User: Which surface of the target, a dienelactone hydrolase domain-containing protein, does this 72-residue minibinder cover?

Target: MIEEISDIKTTDGDMETFLCRPDRGGPFPAVFLLMDAPGIREELRDMARRLATSGYFVILPNLYYRAGRDAIFGPDVLEEGSSEWTRMRAIRTKMTIPPVMNDFADMLKFIDGHQKVKPGFVGCHGYCMSGPYALAAAARYPDRVAAAASFYGTWLVSDAEESPHLNFDKMRGELYIACAEHDDLAPMPMVAELKTAFDQSGVRGEIEMYLEVHHGFAFPSRWCFEKQAAERHWERLLSLYRRQLG

Starting binder: MTKKERKEYNMRQMFKVNDIANALFFVYAEFKKKAEDDKTSDEDKELLERLAEKLKPIILTLTEIKDELENA

In silico complex, binder last:
Amino acid sequence: MIEEISDIKTTDGDMETFLCRPDRGGPFPAVFLLMDAPGIREELRDMARRLATSGYFVILPNLYYRAGRDAIFGPDVLEEGSSEWTRMRAIRTKMTIPPVMNDFADMLKFIDGHQKVKPGFVGCHGYCMSGPYALAAAARYPDRVAAAASFYGTWLVSDAEESPHLNFDKMRGELYIACAEHDDLAPMPMVAELKTAFDQSGVRGEIEMYLEVHHGFAFPSRWCFEKQAAERHWERLLSLYRRQLG
Amino acid sequence: MTKKERKEYNMRQMFKVNDIANALFFVYAEFKKKAEDDKTSDEDKELLERLAEKLKPIILTLTEIKDELENA
């Protein structure tokens, strides 16, 4: 396993990025693992390692890089009212789709020069706050993103021009959208509206409802971790990437 | 059929089964929501929760069929 920390140059600075790939073979298709609200941590790097063992060049960027390299949070980051929660929220609430899409363009430029990356199509997936970023990338870069997945994504339906539900017709890749039954941050009215827009667009893929799970079910460190659902998300994600990237 | 043709046929059927599973899930979710409403009588709450419990195994069975289609 080859792992490294690299900076990807953007117009807004240096985006600290974890890169992970097999140590033999290649070149490998690139996949972008987009972080959830708690930000970069070992749990996300373990997920990147799991993807890399399946034959992918994995890019895990710190999407909070504009706030500095110390935008790394302690274990109480999801405890409402804690100092870490407050610090994370101050950064997260400023996050919108357009600057993340600009960062995505710089990531594509970075991998296009990398000898271990297979030229052509990429995949991307996100969790929670980054679900809409993965889908938006499929709309913004339809000739580059062949596979995009969202797991309990928030704000998949919003008033923003870039909202995923308004842009399915621009996506040429295959989508996998997983929604948790119990999710105050991605509630059923939003999921229903998303489903209507998805069906009307003709975009290839599926929306799948996960029964008896909560927002965050894929992460072992969360109270809501559900092992069978987490393993299903891996099976569905890797199946999508295999179909579209090899 | 070739292996490629079988795969594409199975995937089209899997997407259709997925749509049925989603429709049932929204019925299930509506029953759960109504059962949680403060205005719902205890009798209606018990009925709706019982019906939602009957829908779960159906949705799970459809998920199994989806998986068999995708992996065949």

Reply: It covers the target's strand around G205–M209, the neighboring loops and flanking helices. Binder helix 1 runs along the strand and reaches M188 and K195, while helix 2 meets L211, R232, R236 and R243. All structures and binding changes here are computed, not measured.

User: Tell me whether K34R in the binder affects binding.

Reply: It seems to: predicted binding improves. Neither side chain at this helix 1 position touches the target steadily, so contacts don't explain the gain. This variant becomes the template, the design that subsequent substitutions build on.

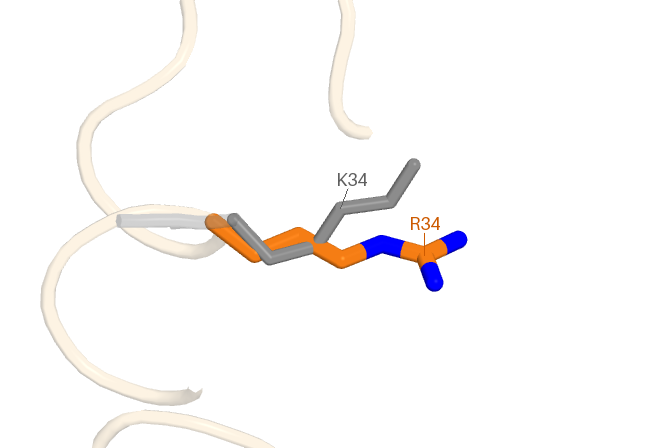
K34R, with no target residue close enough to draw; close-ups show old side chains gray, new ones orange and target residues blue. Throughout, dashed lines are the polar contacts of just the one model drawn; only those that persist from model to model count as bonds in the text.

User: Does L60F/K66Y compromise recognition of the target?

Reply: Yes, predicted recognition suffers greatly. On helix 2, F60 still meets target L211, but Y66 trades lysine's salt bridges with target E206 and E208 for hydrogen bonds to E206 and R236. Losing that charge may hurt, though either substitution could contribute.

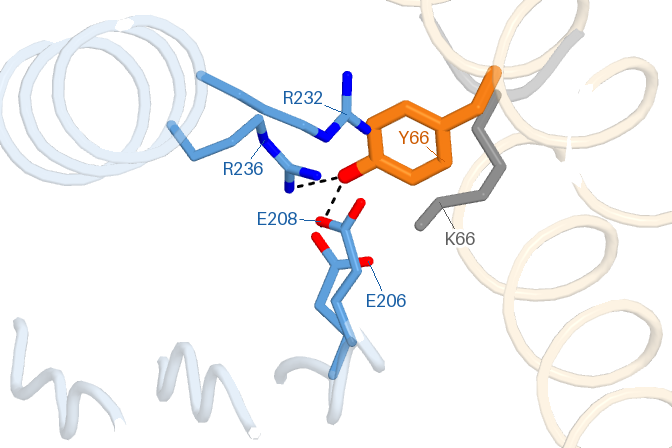
K66Y beside target E206, E208, R232 and R236.

User: Is F15Y/F26W a worse binder than the template?

Reply: Yes, it is predicted to bind far worse. On helix 1, Y15 leaves target R204–E206, and W26 swaps target A192 for I207. The binder shifts, losing N18's hydrogen bond to the target's I207 backbone. The larger rings may fit poorly.

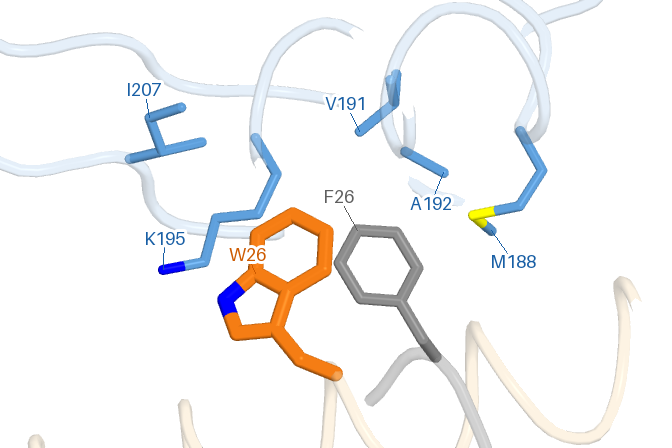
F26W near target V191, A192, K195 and I207.

User: Evaluate the effect of M11L on affinity.

Reply: There is no discernible predicted effect. Leucine rests against target R243 as methionine does, so either nonpolar chain seems adequate. The template keeps M11.

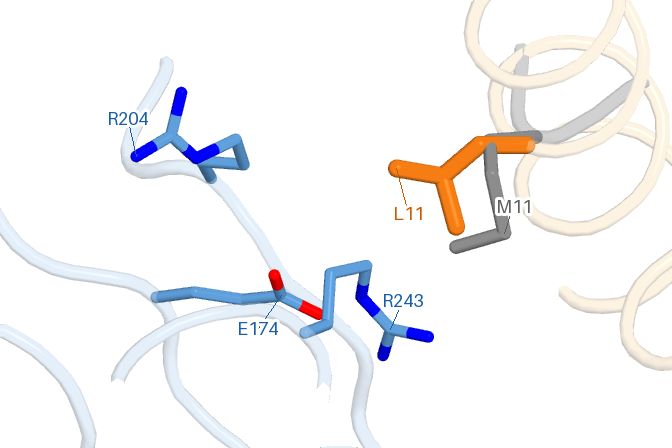
M11L near target E174, R204 and R243.

User: Does F25E/I59W weaken or strengthen the binder's grip?

Reply: It greatly weakens the predicted grip, leaving no reliable pose. In the template, F25 nestles among target E181, M188, M209 and L211, and I59 also touches L211. A carboxylate probably suits this largely nonpolar patch poorly, and tryptophan may crowd it.

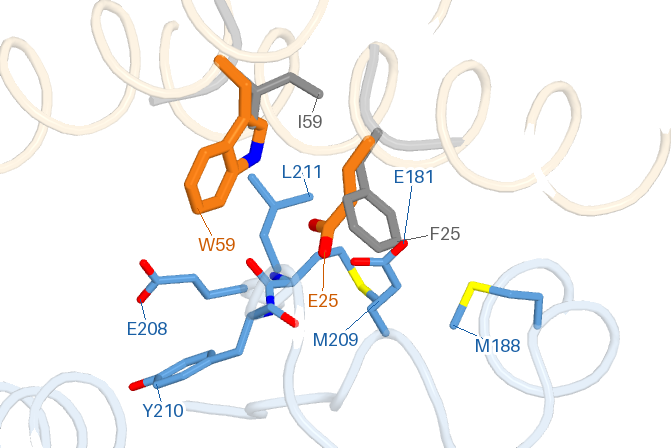
F25E/I59W laid onto the template's pose, near target E181, M188, M209 and L211.

User: Tell me whether F25L/K32T affects binding.

Reply: It seems to: predicted binding weakens sharply, with no dependable placement. Binder K32 only grazes target E181, so the loss of F25's broad ring is the likelier cause, though it isn't isolated.

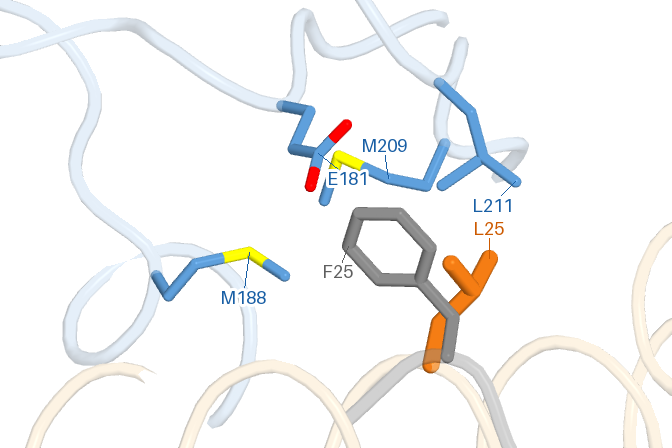
F25L with target E181, M188, M209 and L211.

User: Does M11R/E70R compromise recognition?

Reply: Yes, predicted recognition declines. R11 pairs with target E174 but lies near R243. On helix 2, R70 pairs with target E206, giving up glutamate's salt bridges to R236 and R243. Repulsion from the target's arginines may outweigh the new pairings.

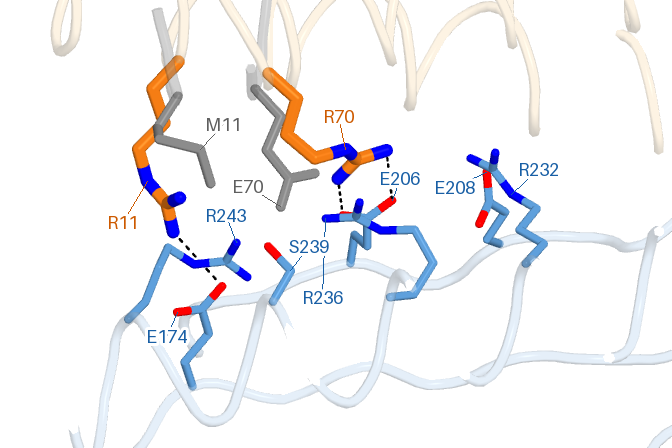
M11R/E70R among target E174, E206, R232, R236 and R243.

User: Is the binder worse with L60F alone?

Reply: Yes, it is predicted to bind worse. F60 still touches target L211, but binder K56 loses its packing against E212 and F15 against R204, perhaps because the ring needs more room. The drop is smaller than with L60F/K66Y, suggesting K66Y adds harm there.

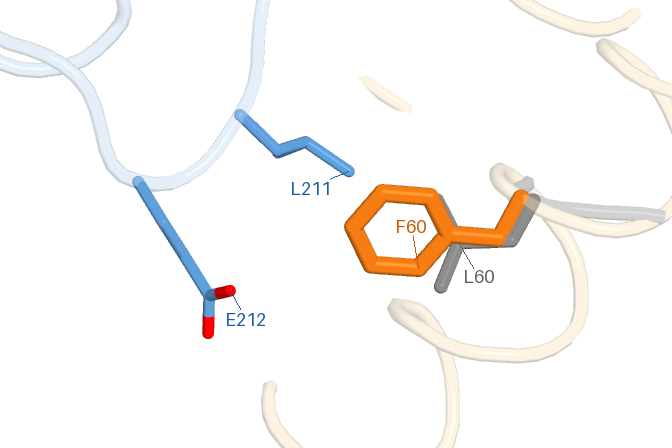
L60F beside target L211 and E212.

User: Evaluate the effect of N22Q/F25L on affinity.

Reply: Predicted affinity falls steeply, and the pose is uncertain. The template's N22 lies against target K195 and hydrogen-bonds to the I207 backbone. Glutamine may be too long for that, but F25L could also account for the drop.

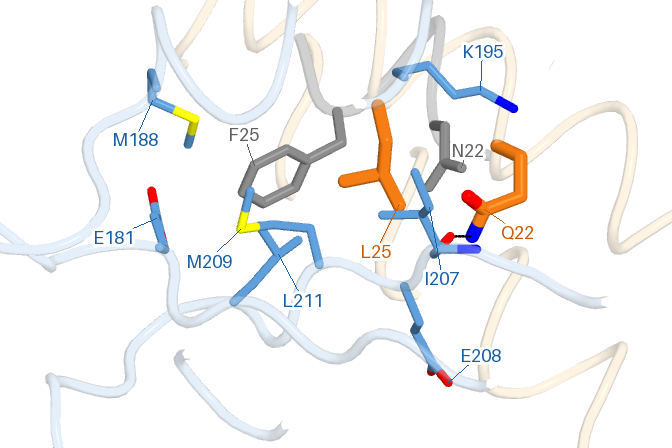
N22Q/F25L near target M188, K195, I207 and M209.

User: Does F15L/F25L weaken or strengthen the grip?

Reply: It weakens it greatly in the prediction, with no convincing pose. Helix 1 gives up the rings that cover target R204–E206 and the M188 patch. Leucine may offer too little surface.

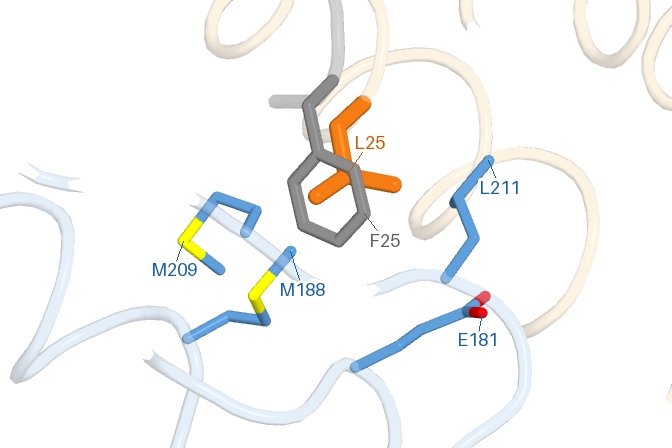
F25L amid target E181, M188, M209 and L211.

User: Tell me whether M14K affects binding.

Reply: It doesn't appear to in the prediction. Methionine's packing on target E206 becomes a salt bridge, but the lysine sits near R236 and R243, and binder M11 and F15 lose contacts. These effects may cancel, and M14 stays.

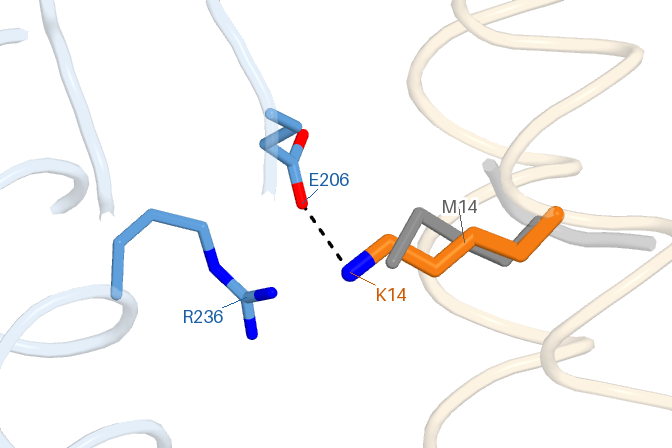
M14K with target E206 and R236.

User: Does M14E/F25M compromise recognition?

Reply: Yes, severely, as modelled. E14 pairs with target R236 but lies near the like-charged E206, and binder M11 and F15 lose contacts. M25 reaches the same residues as phenylalanine, though perhaps less snugly. Either substitution could be responsible.

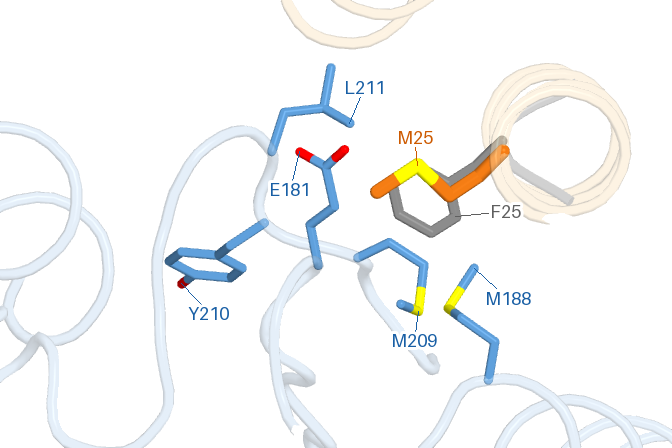
F25M against target E181, M188, M209 and L211.

User: Is D19T/E70L a worse binder than the template?

Reply: No, it is predicted to bind better. T19 loses aspartate's salt bridge with target K195 but escapes nearby D199. L70 packs against target R236, shedding glutamate's salt bridges and its proximity to E206. Relieving those acid–acid repulsions may help. Both substitutions enter the template.

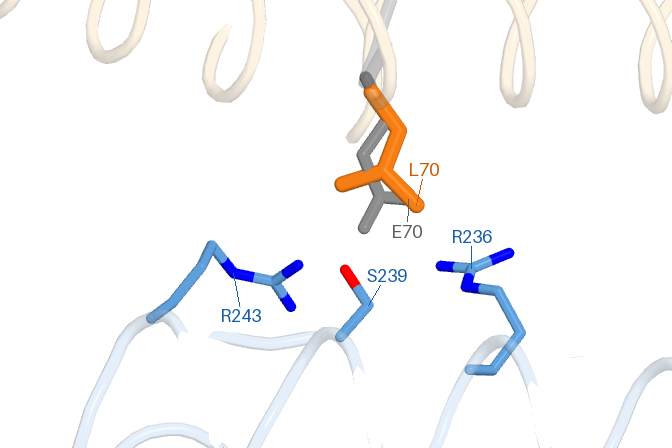
E70L near target R236, S239 and R243.

User: Evaluate the effect of M14K/N22D on affinity.

Reply: Predicted affinity drops sharply, with no trustworthy pose. Both residues, which face target E206 and K195/I207 respectively in the template, become charged. M14K alone is neutral on the earlier template, so the cause could be N22D, the combination or the changed background.

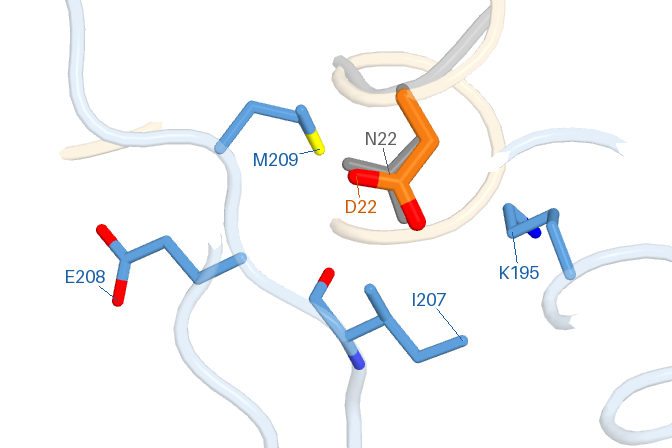
N22D near target K195, I207, E208 and M209.

User: Does R12E/N22D weaken or strengthen the grip?

Reply: It strengthens the predicted grip. D22 gives up the hydrogen bond to target I207 and forms a salt bridge with K195, while position 12 has no steady contact either way. The bridge may help, but given the M14K/N22D result, aspartate's value seems to depend on context. R12E/N22D joins the template.

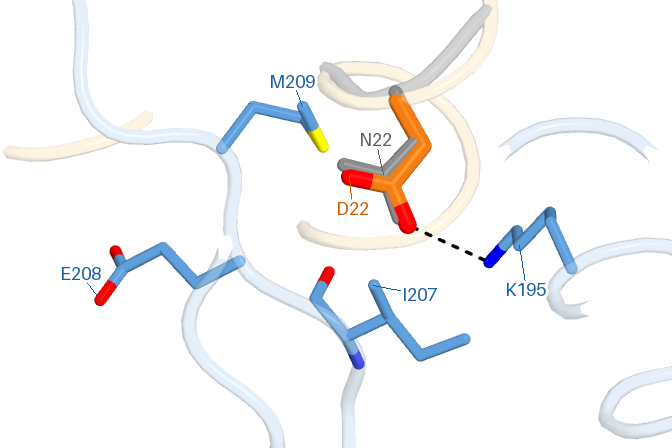
N22D with target K195 and I207.

User: Tell me whether N18H/K66A affects binding.

Reply: It seems to: predicted binding is far weaker, and no pose is reliable. Histidine may not reproduce N18's hydrogen bond to the target's I207 backbone, and alanine cannot pair with E206 and E208.

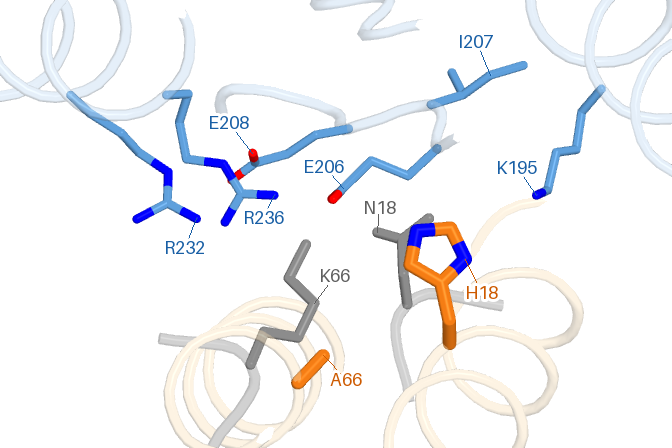
N18H/K66A near target E206, I207 and E208.

User: Does M11W/F26Y compromise recognition?

Reply: Yes, predicted recognition collapses, leaving the placement unresolved. Tryptophan adds bulk where M11 meets target R243, and tyrosine adds a hydroxyl where F26 covers M188, V191, A192 and K195. Either could fit badly.

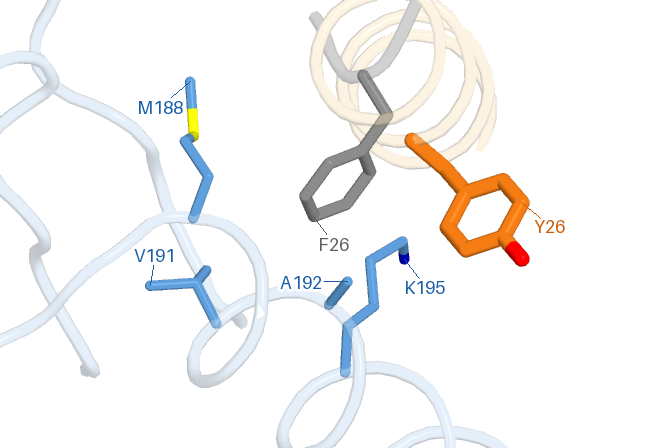
F26Y near target M188, V191, A192 and K195.

User: Is D22A/F26L a worse binder than the template?

Reply: No, it is predicted to bind about the same. A22 touches target K195 without a salt bridge, and L26 keeps A192 and K195 but loses M188 and V191. New contacts, from binder F15 to E174 and T19's backbone to K195, may compensate. The template stays.

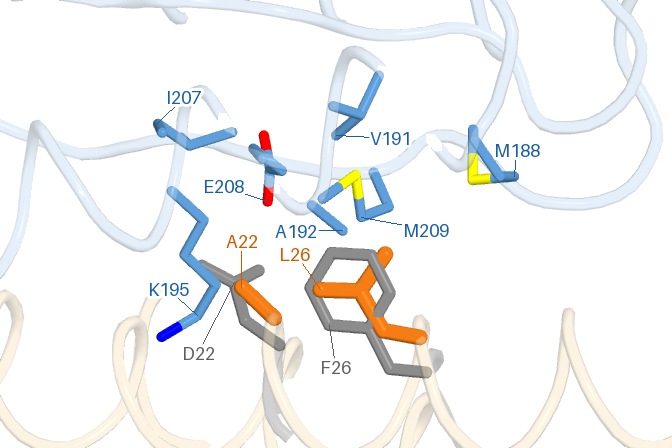
D22A/F26L near target V191, A192, K195 and I207.

User: Which design is best overall?

Reply: The one carrying R12E/D19T/N22D/K34R/E70L, predicted to bind far better than the start.

Its sequence: MTKKERKEYNMEQMFKVNTIADALFFVYAEFKKRAEDDKTSDEDKELLERLAEKLKPIILTLTEIKDELLNA

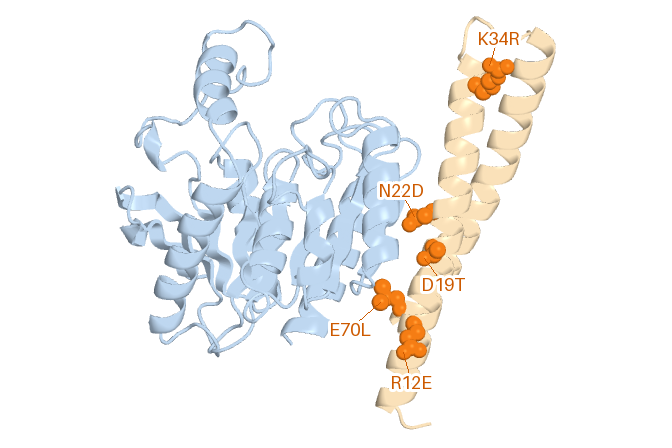
The final complex, with the target pale blue, the binder pale orange and side chains that differ from the start as orange spheres.

User: What does this target want from a binder?

Reply: The predictions favor phenylalanine at binder position 25, against target M188, M209 and L211, with I59 and L60 alongside. Every variant replacing F25 fares far worse, though each carries a second substitution. They also favor F15 over target R204 and G205, N18 at the I207 backbone, and K66 pairing with E206 and E208.

Position 26 suits phenylalanine, or leucine alongside A22, and position 11 accepts methionine or leucine. Charge is favored selectively: D22 by target K195 helps in combination with E12, while uncharged T19 and L70 together outperform the original acids.

The predictions argue against phenylalanine at 60 and, from paired substitutions only, against larger rings at 15 and 26 or arginines at 11 and 70, facing the target's own arginines.